# Mutations in a minibinder against an excisionase family protein

The starting design was a helical minibinder of 79 residues, modelled against an excisionase family DNA binding domain-containing protein from Pseudomonadota.

Target: MPIERHVSKNMIKEDPVLTTREAAELLGIAVSTAQIWMESGALPAWKTPGGHRRVRLSAVRQLQAQQQAAPPAPPVSAAPAPAVEAAPSFEPPSSHALLDTPREEVFERLVRLAAHATECPIALITVLAGQRQWFKARVGIALQETPRDWAFCNGALATGALFVVGDAASDARFAANPLVTREPHIRFYAGVPLEDAQGRRFGTLCVLDREPRRLRARETRALQELAEIASDEVKRRG

Starting design: SREEELERLGRRIAREVAREYGISEERAEKAWEFERGDAIDEVEEEEGSPEEIIRRLIEEMFSGGDVPLEEIFRVIDRQ

The binder's second helix lay against the target's N-terminal region, setting Phe34 and several acidic side chains against a surface that included target Arg21, Gln35, His52, Arg53 and Arg54. Binder Val67, Ile72 and Val75 lined the target helix bearing Thr33, Ile36 and Glu39.

All structures and binding outcomes here were computed, and none was measured. Each candidate was compared with the parent sequence, the best design at that point.

## Glu35Pro

Binder Glu35, in helix 2, hydrogen-bonded to target Gln35. With proline there, the candidate ranked about level and was not kept. Proline only grazed target Gln35 and Arg53 in a shifted pose, suggesting that the hydrogen bond was dispensable.

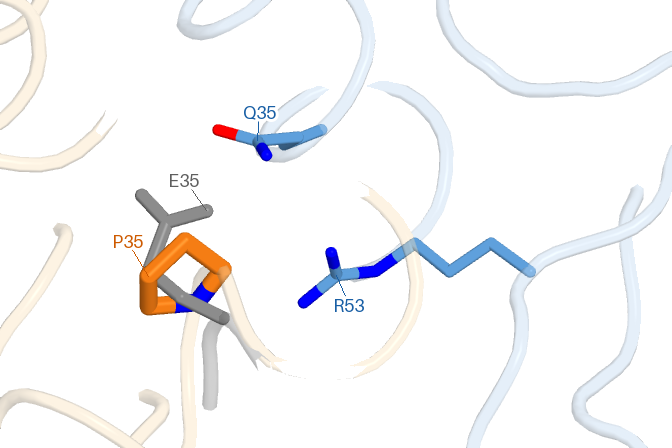
Glu35Pro, with the old side chain gray, the new one orange, and target Gln35 and Arg53 blue. Throughout, dashed lines are the polar contacts of just the one model drawn; only those that persist from model to model count as bonds in the text.

## Phe34Asn and Arg78His

Binder Phe34 rested against target Gln35, Glu39 and Arg53, while Arg78 in helix 4 had no stable partner. This candidate ranked far lower. No reliable complex was predicted. Loss of the aromatic ring was the likelier cause, although neither mutation was tested alone.

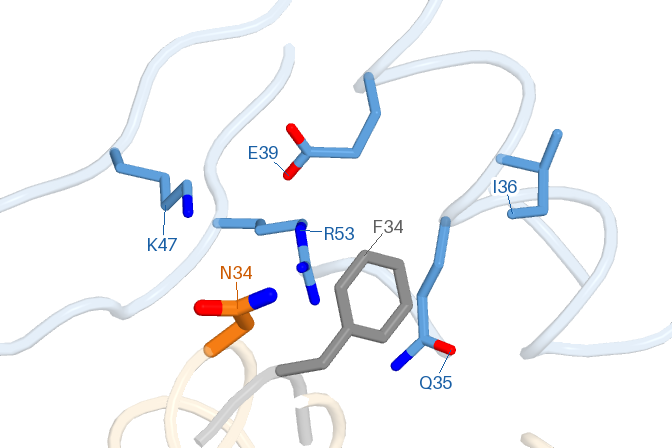
Phe34Asn beside target Gln35, Glu39 and Arg53.

## Glu60Leu

In helix 3, binder Glu60 hydrogen-bonded to target Ser32. The leucine candidate ranked far lower. It could not be placed with confidence, perhaps because a nonpolar side chain cannot supply that bond.

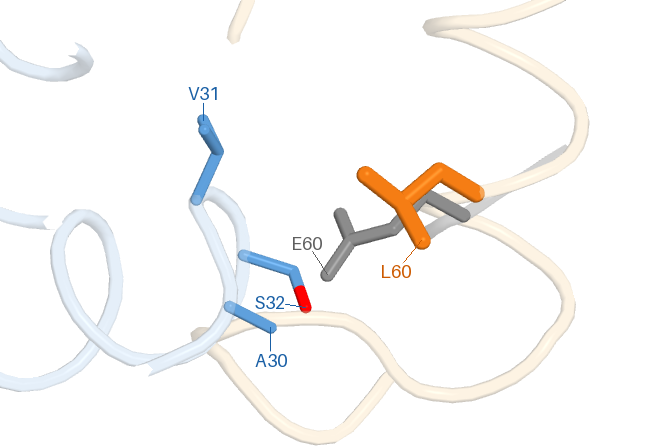
Glu60Leu near target Ala30, Val31 and Ser32.

## Glu42Tyr

Binder Glu42, in helix 2, formed a salt bridge with target Arg21. Tyrosine left the ranking essentially unchanged and was not adopted. The pose shifted, and the ring lay against Arg21, possibly compensating for the lost charge pair.

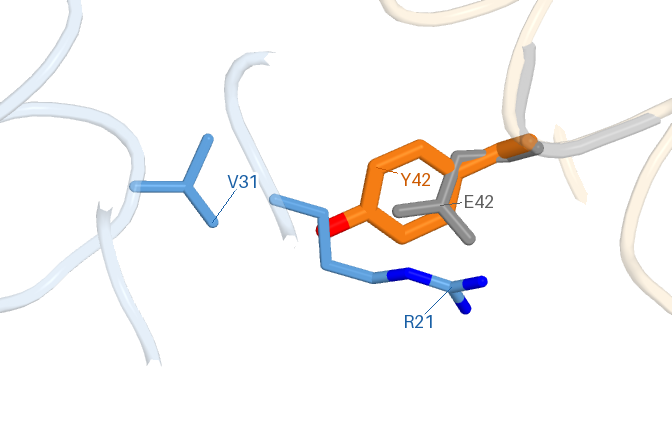
Glu42Tyr with target Arg21 and Val31.

## Glu45Leu and Gly65Arg

Binder Glu45, in helix 2, sat near the similarly charged target Glu22, and loop residue Gly65 made no lasting contact. The pair ranked higher and became the parent sequence. After a shift in pose, Leu45 brushed target Thr19, Arg65 stayed free, and binder Ile72 left target Ile36. Relief of charge repulsion was a plausible but unisolated explanation.

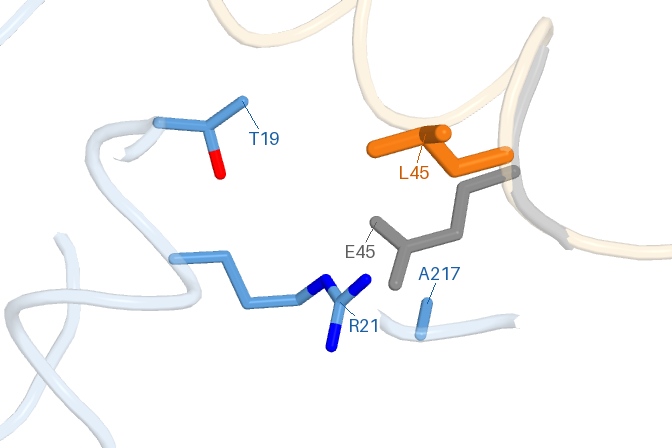
Glu45Leu near target Thr19 and Arg21.

## Glu35Ser and Glu47Asp

Binder Glu35 still bonded to target Gln35, whereas loop residue Glu47 had no regular partner. Ranking higher, this candidate became the parent sequence. Ser35 scarcely reached Gln35, and Asp47 remained unengaged. A shifted pose returned binder Ile72 to target Ile36, which may have helped, although it also brought binder Arg65 near target Arg214, another positive charge.

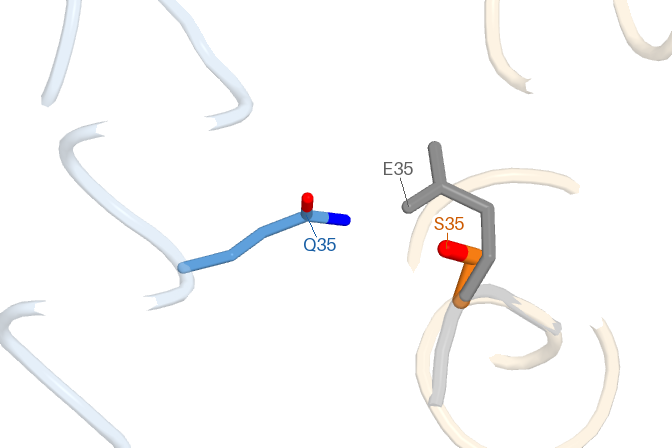
Glu35Ser beside target Gln35.

## Leu57Phe

Binder Leu57, in helix 3, packed against target Val31. Phenylalanine ranked lower. The ring still met Val31, and binder Glu3 gained a hydrogen bond to target His52, but binder Phe34 and Ile72 lost their packing with target Arg53 and Ile36, respectively. The extra bulk may have disturbed the surrounding fit.

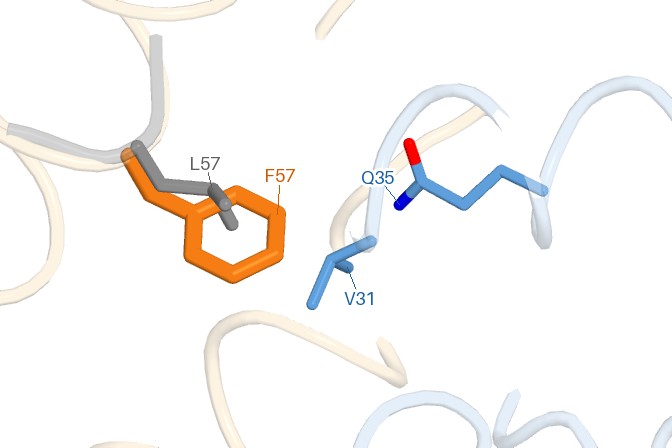
Leu57Phe with target Val31 and Gln35.

## Ser35Gln and Pro68Tyr

Binder Ser35 lightly touched target Gln35, and loop residue Pro68 leaned on target Arg173. Together the mutations ranked far lower. The new glutamine made little contact, while Tyr68 hydrogen-bonded to target Asp167 and Arg187. The pose shifted, costing binder Phe34 its packing with target Arg53 and binder Asp41 its contact with target Thr19. Peripheral gains apparently came at the main site's expense.

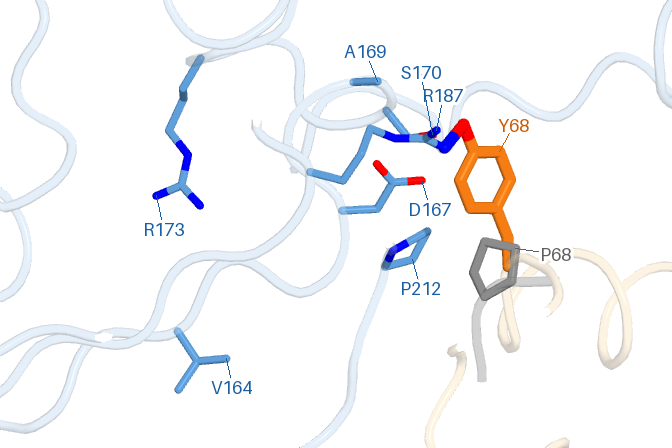
Pro68Tyr among target Asp167, Arg173, Arg187 and Pro212.

## Asp41Leu and Ser63Glu

Binder Asp41, in helix 2, touched target Thr19, hydrogen-bonded to His52 and formed a salt bridge with Arg54. Binder Ser63, in helix 3, skimmed target Arg214. The candidate ranked far lower. No dependable pose emerged, probably because leucine could not replace the carboxylate, though Ser63Glu may have contributed.

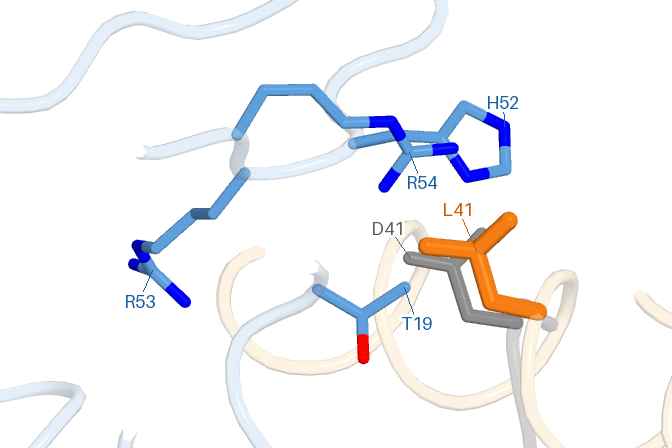
Asp41Leu near target Thr19, His52 and Arg54.

## Gly10Ala and Arg36Lys

Binder Gly10, in helix 1, had no consistent target contact; Arg36, in helix 2, hydrogen-bonded to the backbone of target Gly50. This combination ranked lower. The shorter lysine hardly reached Gly50, and binder Ile72 came off target Ile36. Either mutation could have been responsible.

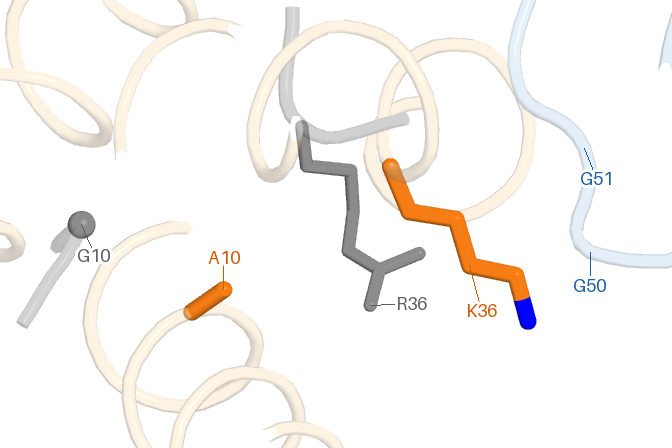
Arg36Lys and Gly10Ala, with target Gly50 and Gly51.

## Glu46Phe

Binder Glu46, in the loop after helix 2, made only glancing contact with target Arg21. Phenylalanine ranked higher and was carried into the parent sequence. Its ring settled against Arg21. Aromatic rings pair well with arginine's flat, positively charged end, which may explain the predicted gain.

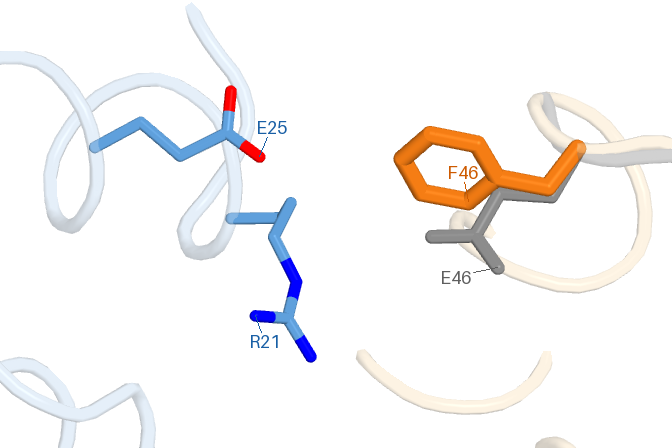
Glu46Phe beside target Arg21 and Glu25.

## Met61Gln

Binder Met61, in helix 3, only grazed target Gln35. With glutamine, the design ranked far lower. That faint contact persisted, yet the binder adopted a different pose. The contacts did not explain the result; methionine may have supported the binder's own hydrophobic packing.

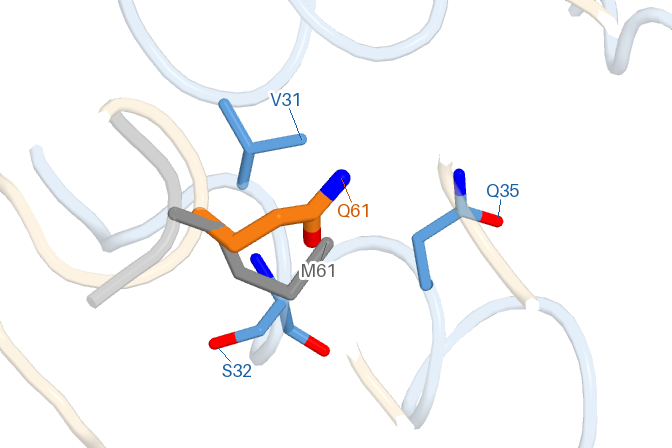
Met61Gln near target Val31, Ser32 and Gln35.

## Arg36Lys and Met61Gln

In the parent sequence, Arg36 bonded to the backbone of target Gly50 and Met61 brushed target Gln35. The double mutant ranked far lower. It had no credible placement, and Met61Gln alone had already been enough for a large drop.

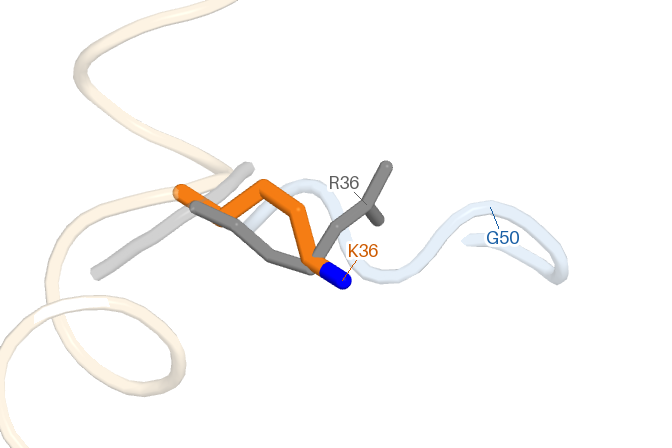
Arg36Lys with target Gly50.

## Glu4Arg and Met61Gln

Binder Glu4, in helix 1, lacked a stable target partner, and Met61 lay at the edge of target Gln35. Changing both ranked far lower. In a different pose, Arg4 stayed free and Gln61 skimmed target Ser32 and Gln35. Met61Gln was again the probable cause.

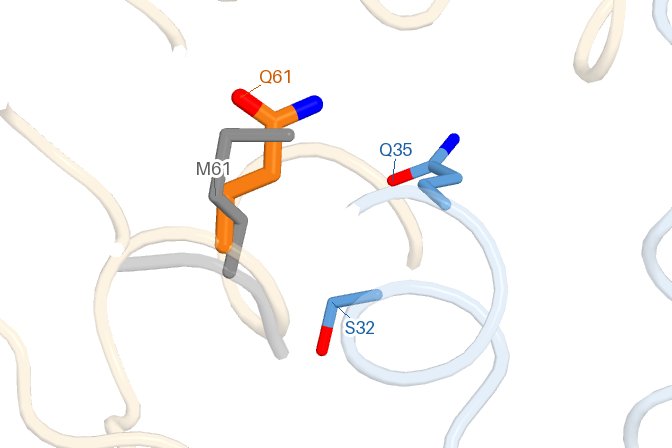
Met61Gln beside target Ser32 and Gln35.

## Gly10Ala and Leu57Phe

Binder Gly10 made no lasting contact, while Leu57 rested on target Val31. The candidate ranked far lower. Phe57 kept that contact, but in a shifted pose binder Asp41, Phe46 and Val67 lost packing with target Thr19, Arg21 and Ser32, respectively. The drop exceeded that for Leu57Phe alone, hinting at a cost from alanine, although the parent sequence had since changed.

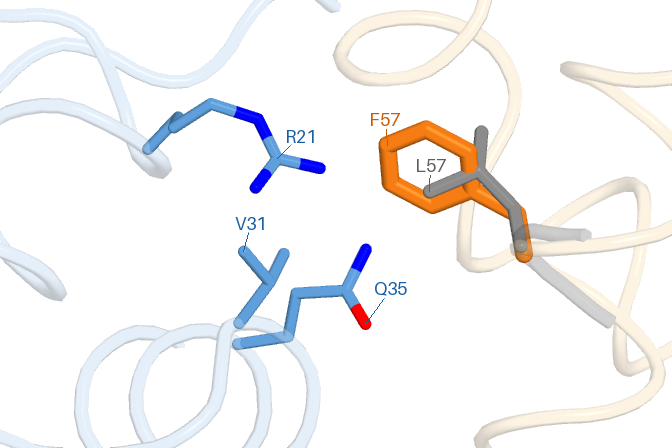
Leu57Phe near target Arg21, Val31 and Gln35.

## Glu4Arg and Arg36Lys

Binder Glu4 did not regularly touch the target, whereas Arg36 held the backbone of target Gly50. The ranking hardly moved, and the parent sequence was retained. The pose shifted, with Arg4 unengaged and Lys36 just reaching Gly50. The hydrogen bond thus seemed expendable, pointing toward Gly10Ala as the liability in its earlier pairing with Arg36Lys.

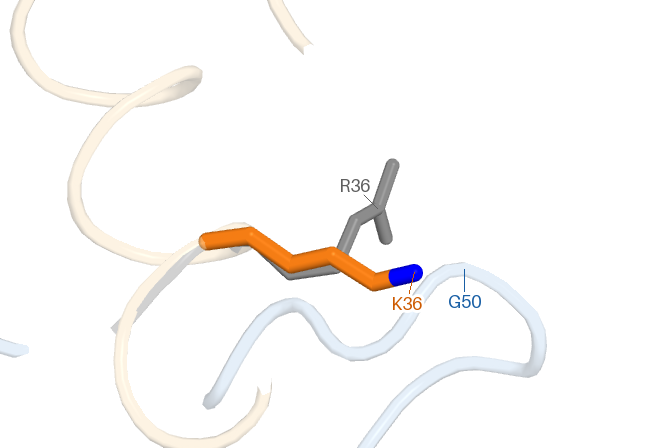
Arg36Lys beside target Gly50.

## Tyr21Ser and Gln79His

Binder Tyr21, in helix 1, had no persistent contact, and the terminal Gln79 lightly touched target Glu39. This candidate ranked lower. His79 hydrogen-bonded to target Lys47 in a shifted pose, which did not account for the decline; removing tyrosine may have weakened the binder's fold.

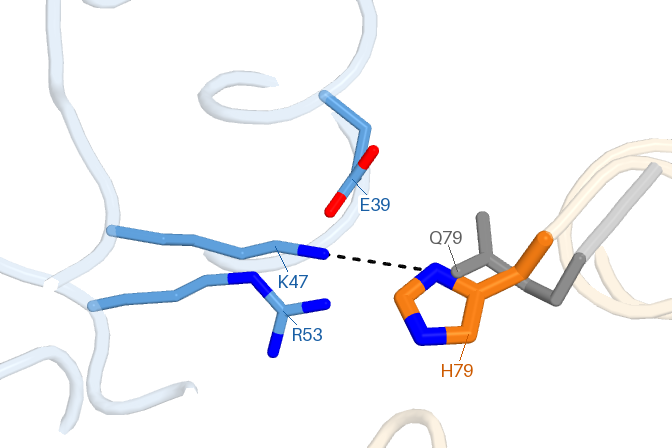
Gln79His with target Glu39, Lys47 and Arg53.

## The final design and what the target favored

The best design was the Glu46Phe candidate, which also carried Glu35Ser, Glu45Leu, Glu47Asp and Gly65Arg. It ranked far higher than the start, with a confidently predicted interface.

Final design: SREEELERLGRRIAREVAREYGISEERAEKAWEFSRGDAIDEVELFDGSPEEIIRRLIEEMFSGRDVPLEEIFRVIDRQ

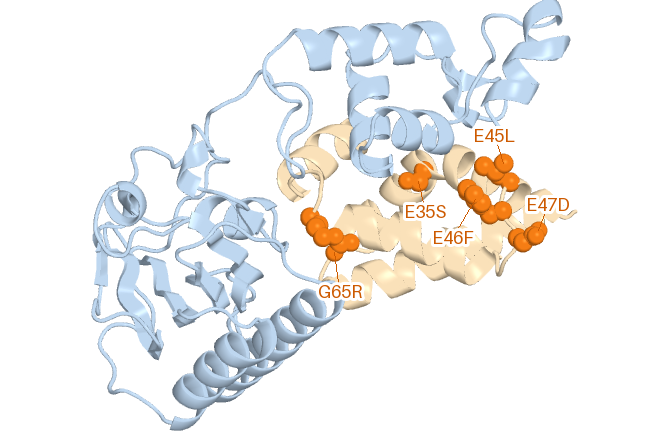
The final complex, with the target pale blue, the binder pale orange and the mutated side chains as orange spheres.

The predictions favored an acidic helix 2 facing the target's basic patch. Binder Asp38, Asp41 and Glu42 paired with target Arg53, Arg54 and Arg21, respectively, although tyrosine was tolerated at position 42. Asp38 also hydrogen-bonded to target Thr20 and Gln35, while binder Gly37, Ile40 and Asp41 gathered around target His52. Aromatic residues flanked this stretch, with Phe34 against target Gln35, Glu39 and Arg53, and Phe46 against target Arg21.

Elsewhere, the models favored leucine at binder position 57 against target Val31 and a hydrogen-bonding Glu60 at the backbone of target Ser32, with nonpolar binder Val67, Ile72 and Val75 around target Ile36. Uncharged residues at binder positions 35 and 45 accompanied gains, though only in paired mutations. The predictions disfavored a bulky ring at binder position 57, leucine at 60 and polar glutamine at 61. Less certainly, they argued against replacing binder Phe34, Asp41 or Gly10, or adding outlying contacts that displaced the main interface.